Side-chain preferences of a minibinder against a lipocalin-like protein

The target is a lipocalin-like domain-containing protein, and the sequence used here may represent a single domain of it. Its binding site combines exposed hydrophobic side chains with backbone groups available for hydrogen bonding, bordered by proline-containing loops.

Target sequence: MKHILPFFLTTLGAYIALPATGQQLTGTWQLTAADMIMPDGKQERDYGANPHGIAIFTADGHYTVEIFREQRMPFASKDREKGTPEEYRDAVLSMSCHFGTYEVDPVKGTIRFHIDKASFPNSDGTTRENTFILKEDQLSWQLPPRPNGEIPISVFRRIR

Starting minibinder, 65 residues: SSSSSSLSSAERERLRRQVRENARQMKESGATPKQLRAFQEFAKKNFGDFDEEDDEFFRRLILSS

Folding the sequences together gives this model.
């Protein structure tokens, strides 16, 4: 005979969560920079001087982040099924998009992204945790170093 | 959502804590000393209000193993 006891852990919250006015990420954010800090310390504008992008965080905990390089290679054929290898490569490498749910950890001061889908498929279903810096209407975060040592930095300014 | 140059003391301290936590996470994730210095310069340029204690924090972080 198997004895299975369900564990039910109830955490009694000692604090009424105040609406985080001015500190919430909720809103619409316009990308102002999508740069890399190289292993030698140089900061490079991999996505150009004027990258385009938007980040949206909803009050119910959903988000999308869409980042595009300033210049992207159009397909000469004008047919998405008839690209050259270089055109497909550029289309993939010139953007970074993902959406899902998010949480703010007030103890760590971090954003945790639960990625539903991403432009890079290996990120599907993963969790990513970033520290962020929020000053009034400016938001930035860094990602962990890539395998090649580059550190991505994204900077946004609030629109709404 | 206009730019403002007038932050409260509590908001300035929160901002400095966020910068320091960002730097710690970068170090723990394998950032090089030069990358940490580049982040320090990025933070000074974009968030300002740094003093000698902030410079000492970065120096200690970079030198620590």
């Amino acid at each position: 005979m198997k004895h299975i006891l369900p564990f039910f852990l109830t955490t009694l919250g000692a604090y009424i969560a105040l609406p985080a006015t001015g500190q919430q990420l909720t809103g619409t954010w316009q990308l102002t920079a999508a740069d890399m800090i190289m292993p030698d310390g140089k900061q490079e504008r991999d996505y150009g001087a004027n990258p385009h992008g938007i980040a949206i965080f909803t009050a119910d905990g959903h988000y999308t982040v869409e980042i595009f390089r300033e210049q992207r290679m159009p397909f000469a054929s004008k047919d998405r099924e008839k690209g050259t290898p270089e055109e497909y490569r550029d289309a993939v490498l010139s953007m970074s998009c993902h959406f899902g749910t998010y949480e703010v950890d007030p103890v760590k001061g971090t954003i945790r992204f639960h990625i539903d889908k991403a432009s890079f498929p290996n990120s599907d279903g993963t969790t990513r945790e970033n520290t962020f810096i929020l000053k009034e209407d400016q938001l930035s975060w860094q990602l962990p170093p890539r395998p090649n040592g580059e550190i991505p930095i994204s900077v946004f300014r609030r629109i709404r | 959502s206009s730019s403002s140059s007038s932050l409260s003391s509590a908001e300035r301290e929160r901002l400095r804590r966020q910068v320091r936590e960002n730097a710690r996470q970068m170090k723990e994730s394998g950032a090089t000393p030069k990358q940490l210095r580049a982040f320090q310069e990025f933070a000074k340029k974009n968030f300002g209000d740094f003093d000698e204690e902030d410079d000492e924090f970065f120096r200690r972080l970079i030198l620590s193993s």

All structures and binding effects described here are computed estimates, which only experiment could confirm.

The starting binder meets the target mainly through two helices. The first runs past target T131, I133, L134 and K135 and reaches P145. The second lies against the target segment from I37 to G41 and the hydrophobic residues I133, I151, I153 and V155. Each mutant is made from, and compared with, the best design so far, called the baseline.

The A31->Y change is predicted to hurt binding severely. Binder A31 sits in the loop between the helices and only grazes target P145 and I151. The mutant cannot be placed reliably on the target, so its contacts are unknown, although an aromatic ring may be too bulky for this corner. The starting design remains the baseline.

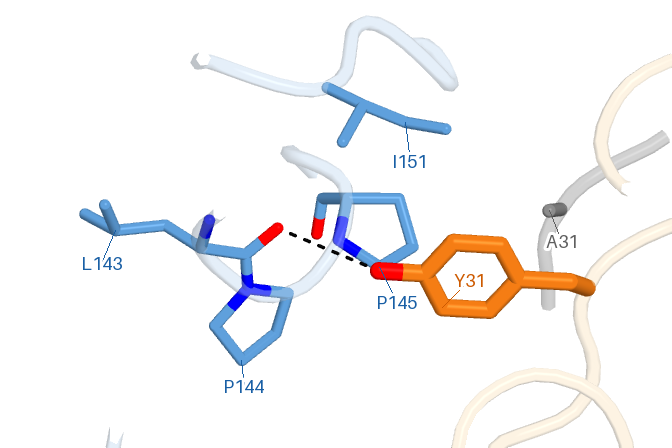
The A31->Y change, with the old side chain in gray, the new one in orange, and target L143, P144, P145 and I151 in blue. These views use one predicted model apiece and draw its polar contacts as dashes; some don't hold up in repeat predictions, and the text doesn't count them.

For A31->E, the computed effect on binding is strongly unfavorable. Again no dependable arrangement of the complex emerges. Since an aromatic and an acidic replacement both fare badly, limited room is a simpler inference than any specific effect of charge. Alanine stays.

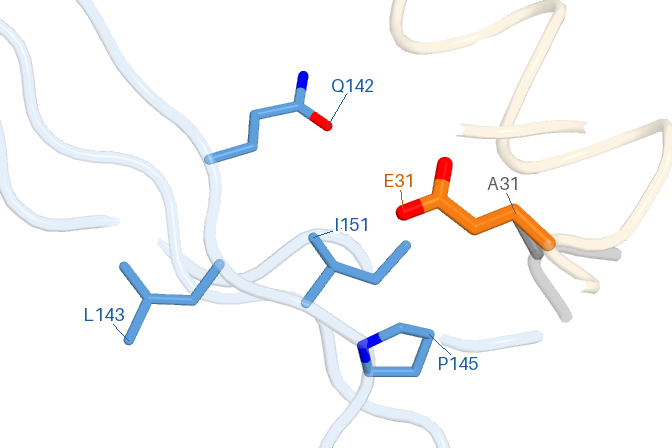
The A31->E change beside target Q142, L143, P145 and I151.

Set against the baseline, S2->N roughly matches it in predicted binding. Binder S2, in the N-terminal tail, brushes target D137, and asparagine finds no lasting partner. So marginal a contact appears dispensable, and the change is not kept.

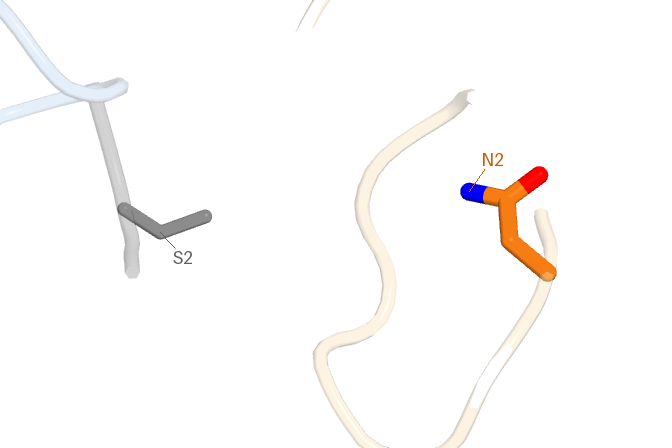
The S2->N change, with the old binder overlaid on the new pose and no target residue near enough to draw.

Upon L15->E + Q18->I, the complex is predicted to form less readily. In the first helix, binder E15 still rests against target K135, as leucine does. Binder Q18, however, lies on target I133 and hydrogen bonds to the L134 backbone, whereas isoleucine only skims P106, V107, G109 and F132. Binder R14 also loses its bond to L134, and binder L7 and V19 part from target K135 and I133, respectively. The missing glutamine amide is a plausible cause, but the changes are not tested separately. Both are discarded.

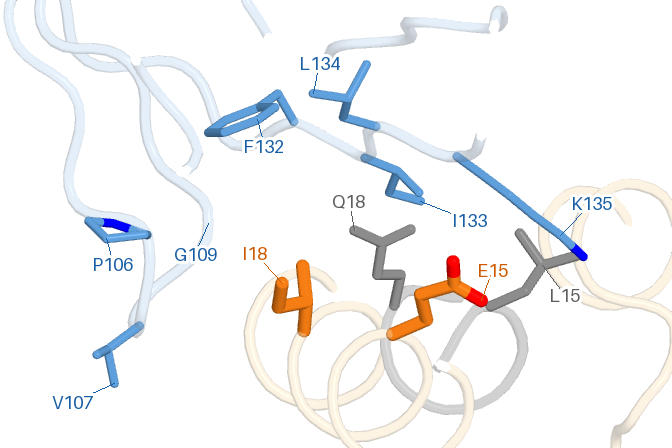
The L15->E + Q18->I changes among target P106, V107, G109 and F132 to K135.

In a word, the prediction for E21->N + S29->D is better. Binder E21 makes only glancing contact with target K108 and T131, while asparagine, whose amide can donate a hydrogen bond, engages the K108 backbone. Further along the first helix, D29 rests on target P145 as serine does, and binder N22 gains packing against target F132. The new hydrogen bond may contribute, though neither change can be credited alone. Both enter the baseline.

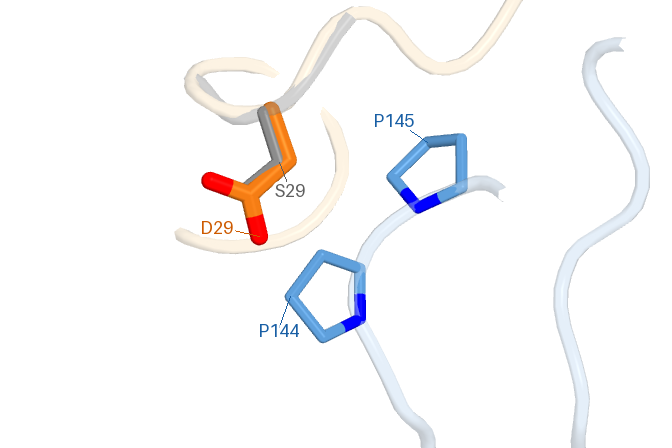
The S29->D change next to target P144 and P145.

The Q35->Y mutant is expected to bind far less strongly than the baseline. From the second helix, binder Q35 hydrogen bonds to the backbone of target I37, M38 and G149 while nestling against I37, M38, P39 and I151. With tyrosine, no trustworthy model of the complex is obtained. A rigid ring probably cannot reproduce the way a slender amide bridges these segments, and glutamine is retained.

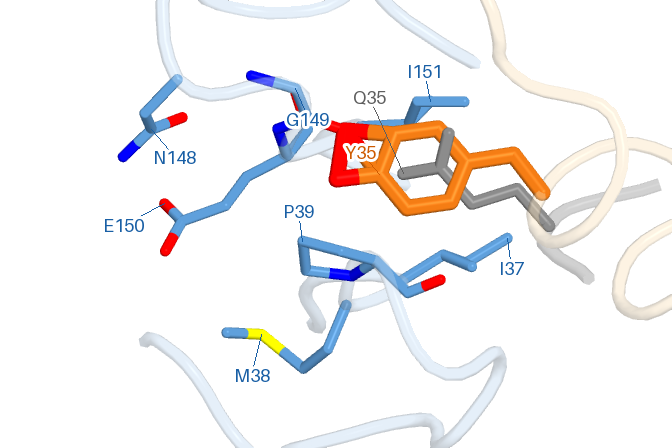
The Q35->Y change amid target I37 to P39 and N148 to I151.

The V19->W + N21->E pair is about neutral for predicted binding. Binder W19 leans on target I133 just as valine does, and the restored E21 gives up the bond to the target K108 backbone. Binder Q18 leaves target I133, and binder D29 shifts from target P145 to P144. Either the K108 bond matters little or tryptophan offsets its loss. The baseline keeps V19 and N21.

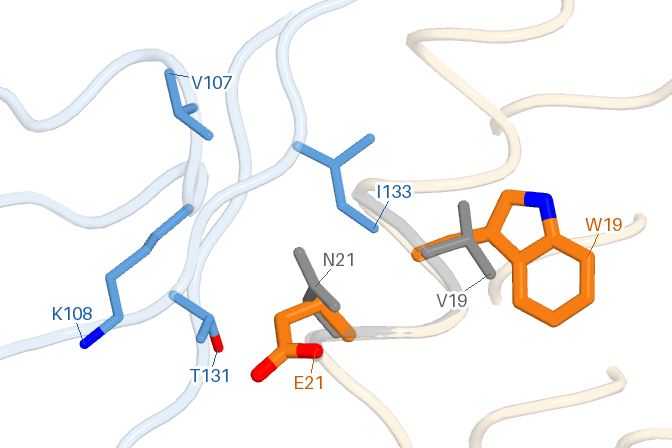
The V19->W + N21->E changes with target V107, K108, T131 and I133.

For S5->E, the calculation shows no appreciable effect on binding. Neither residue at this tail position holds a contact with the target, so the added charge has no evident partner. Serine remains.

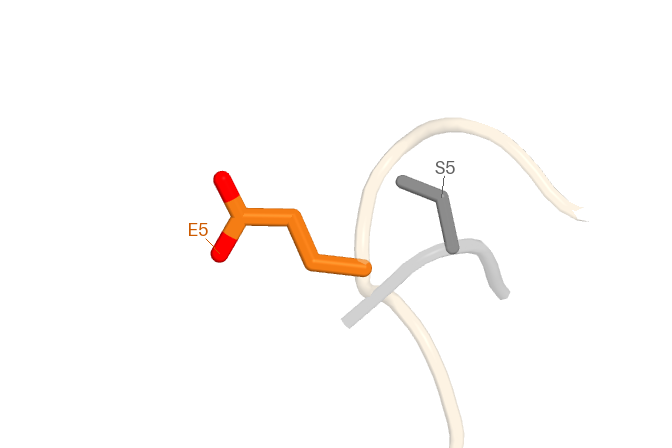
The S5->E change, with no target residue close enough to show.

The combination L7->F + D29->L + T32->S is predicted to underperform the baseline. In the binder's N-terminal loop, F7 keeps the contact with target K135 but not E136. Binder L29 reaches target P144 as well as P145. Between the helices, S32 preserves the hydrogen bond to the target P39 backbone but, lacking threonine's methyl group, no longer packs against that proline. Binder M26 also loses target I151. These packing losses may together outweigh the added contact, and none of the changes is adopted.

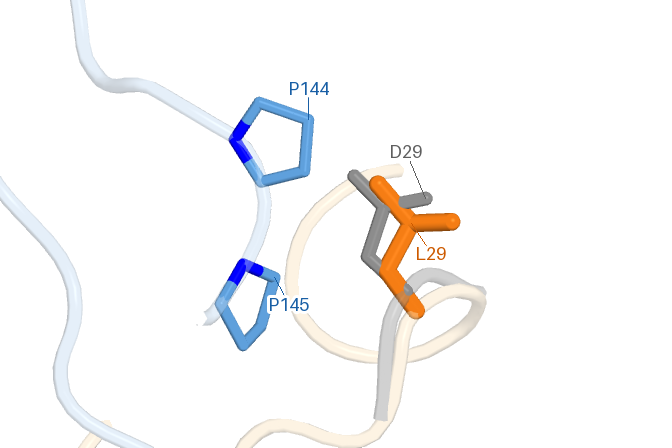
The D29->L change facing target P144 and P145.

Upon Q25->G + A38->E, the complex is expected to form much less readily. Glycine removes the contact of binder Q25 with target T131 and may destabilize the first helix. In the second helix, A38 fits against target I37 and G41, whereas glutamate retains only I37 and brings a charge to a spot that seems suited to a methyl group. Either change could be responsible, and both are dropped.

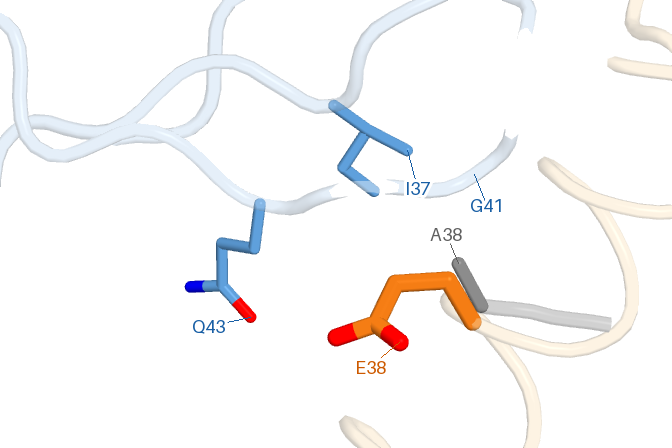
The A38->E change near target I37, G41 and Q43.

The computed effect of S3->Q is best summed up as neutral. Neither serine nor the longer glutamine engages the target persistently from this part of the binder's tail, and the baseline is unchanged.

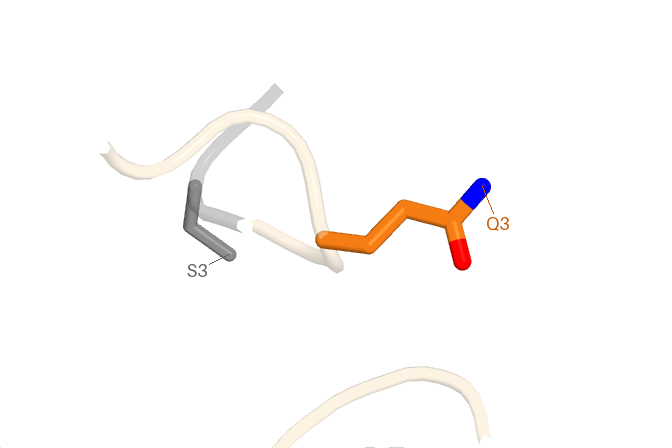
The S3->Q change, with the old binder superposed on the new pose and no target residue within drawing range.

The N22->A + M26->L + N46->F mutant appears, as modelled, to bind more strongly than the baseline. Binder N22 hydrogen bonds to target T131, Q142 and the F132 backbone, while alanine keeps only a contact with I133. Binder L26 retains methionine's packing on target I151 but not Q142. In the second helix, F46 exchanges hydrogen bonds with target Q138 for contact with V155, and binder F39 now settles against target Q142 and I153. Polar groups must shed water before they bond, so nonpolar packing may be the better bargain on this largely hydrophobic patch. The gain belongs to the set, which is carried forward whole.

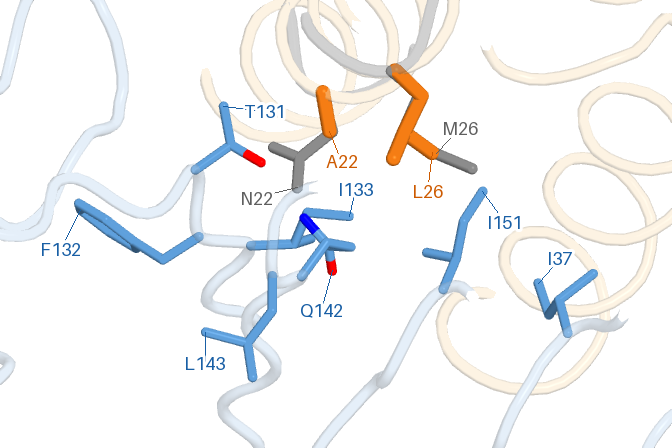
The N22->A + M26->L changes with target residues including T131, I133, Q142 and I151.

The F47->T change is predicted to help binding. Binder F47, in the second helix, covers target I133, K135 and S140, and threonine preserves only the hydrogen bond from its own backbone to K135. Meanwhile binder F46 gains contact with target I133, and binder A22 loses it. Removing one ring may allow the neighboring ring to seat more fully. T47 joins the baseline.

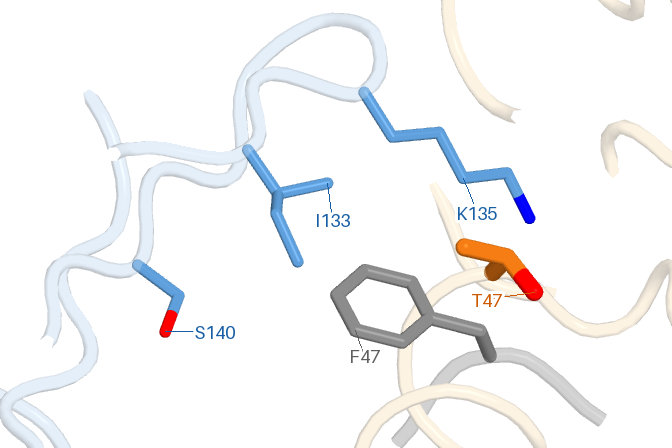
The F47->T change alongside target I133, K135 and S140.

For F50->L, essentially no effect on binding is predicted. This position lies in a binder loop after the second helix, where neither side chain maintains contact with the target. Phenylalanine is kept.

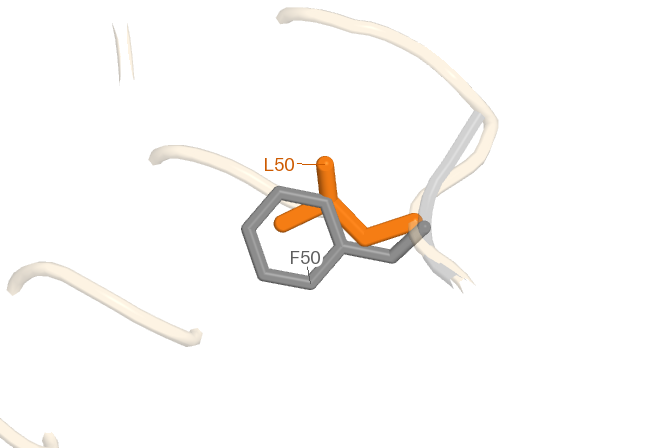
The F50->L change, with no target residue near enough to appear.

Compared with the baseline, K34->A comes out about level in computed binding. Lysine and alanine at this second-helix position both touch target D40, which suggests that the opposite charges of lysine and aspartate add little here. The baseline retains K34.

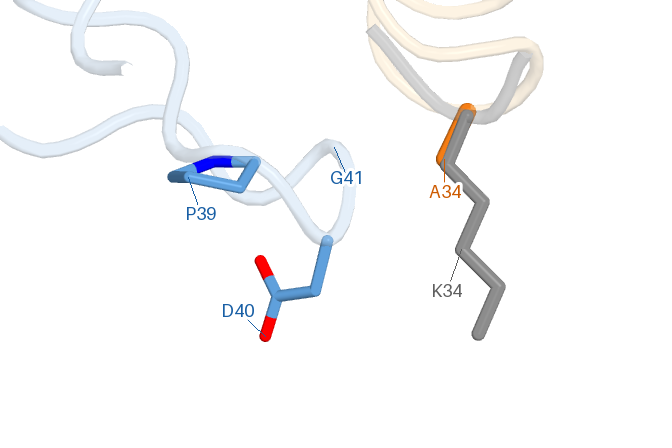
The K34->A change by target P39, D40 and G41.

Upon L15->I, the complex is predicted to form more readily. Both isomers lie against target K135, whose long aliphatic stem can accommodate a hydrophobic neighbor. The only other difference is that binder D29 no longer touches target P144, so the contacts do not explain the gain. I15 is carried forward.

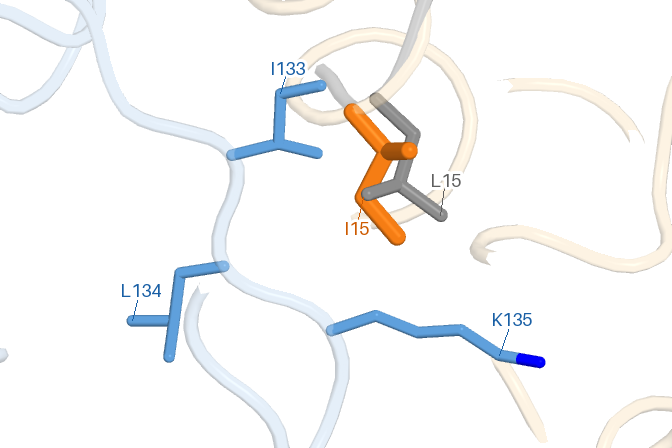
The L15->I change adjacent to target I133, L134 and K135.

The best design overall is therefore L15->I + E21->N + N22->A + M26->L + S29->D + N46->F + F47->T. It is predicted to bind far better than the starting design, and its interface is modelled with confidence.

Final sequence: SSSSSSLSSAERERIRRQVRNAARQLKEDGATPKQLRAFQEFAKKFTGDFDEEDDEFFRRLILSS

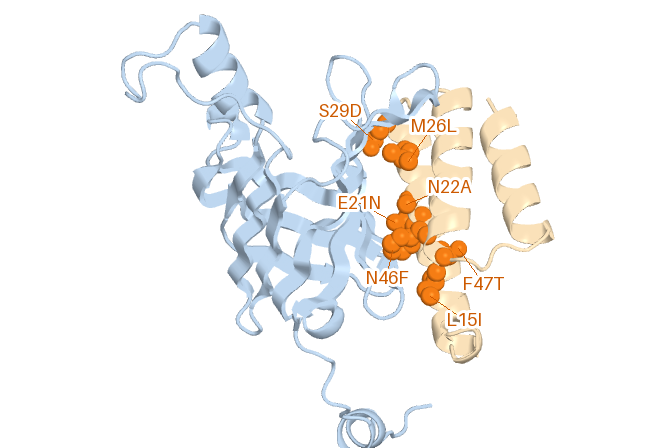
The whole final complex, with the target in pale blue, the binder in pale orange, and side chains that differ from the start as orange spheres.

Against this target, the predictions favor a hydrophobic center surrounded by hydrogen bonds to the target backbone. Binder F39, F42 and F46 together cover target I133, I153 and V155, while binder V19, A22 and L26 meet target I133, T131 and I151, respectively. Beside F46, threonine is preferred to another phenylalanine at position 47, and isoleucine is preferred to leucine at position 15. Among the polar residues, binder Q35 has the clearest support, with its amide bridging the backbone of target I37, M38 and G149. Binder R14, Q18, N21 and T32 also bond to the target backbone, although their individual worth is not isolated.

The predictions argue most directly against enlarging binder A31 or putting tyrosine in place of Q35. Evidence from combined changes also favors keeping Q18, Q25, T32 and a small residue at position 38. Little is expected from the changes tried at binder positions 2, 3, 5 and 50, which hardly engage the target, or from a positive charge at position 34.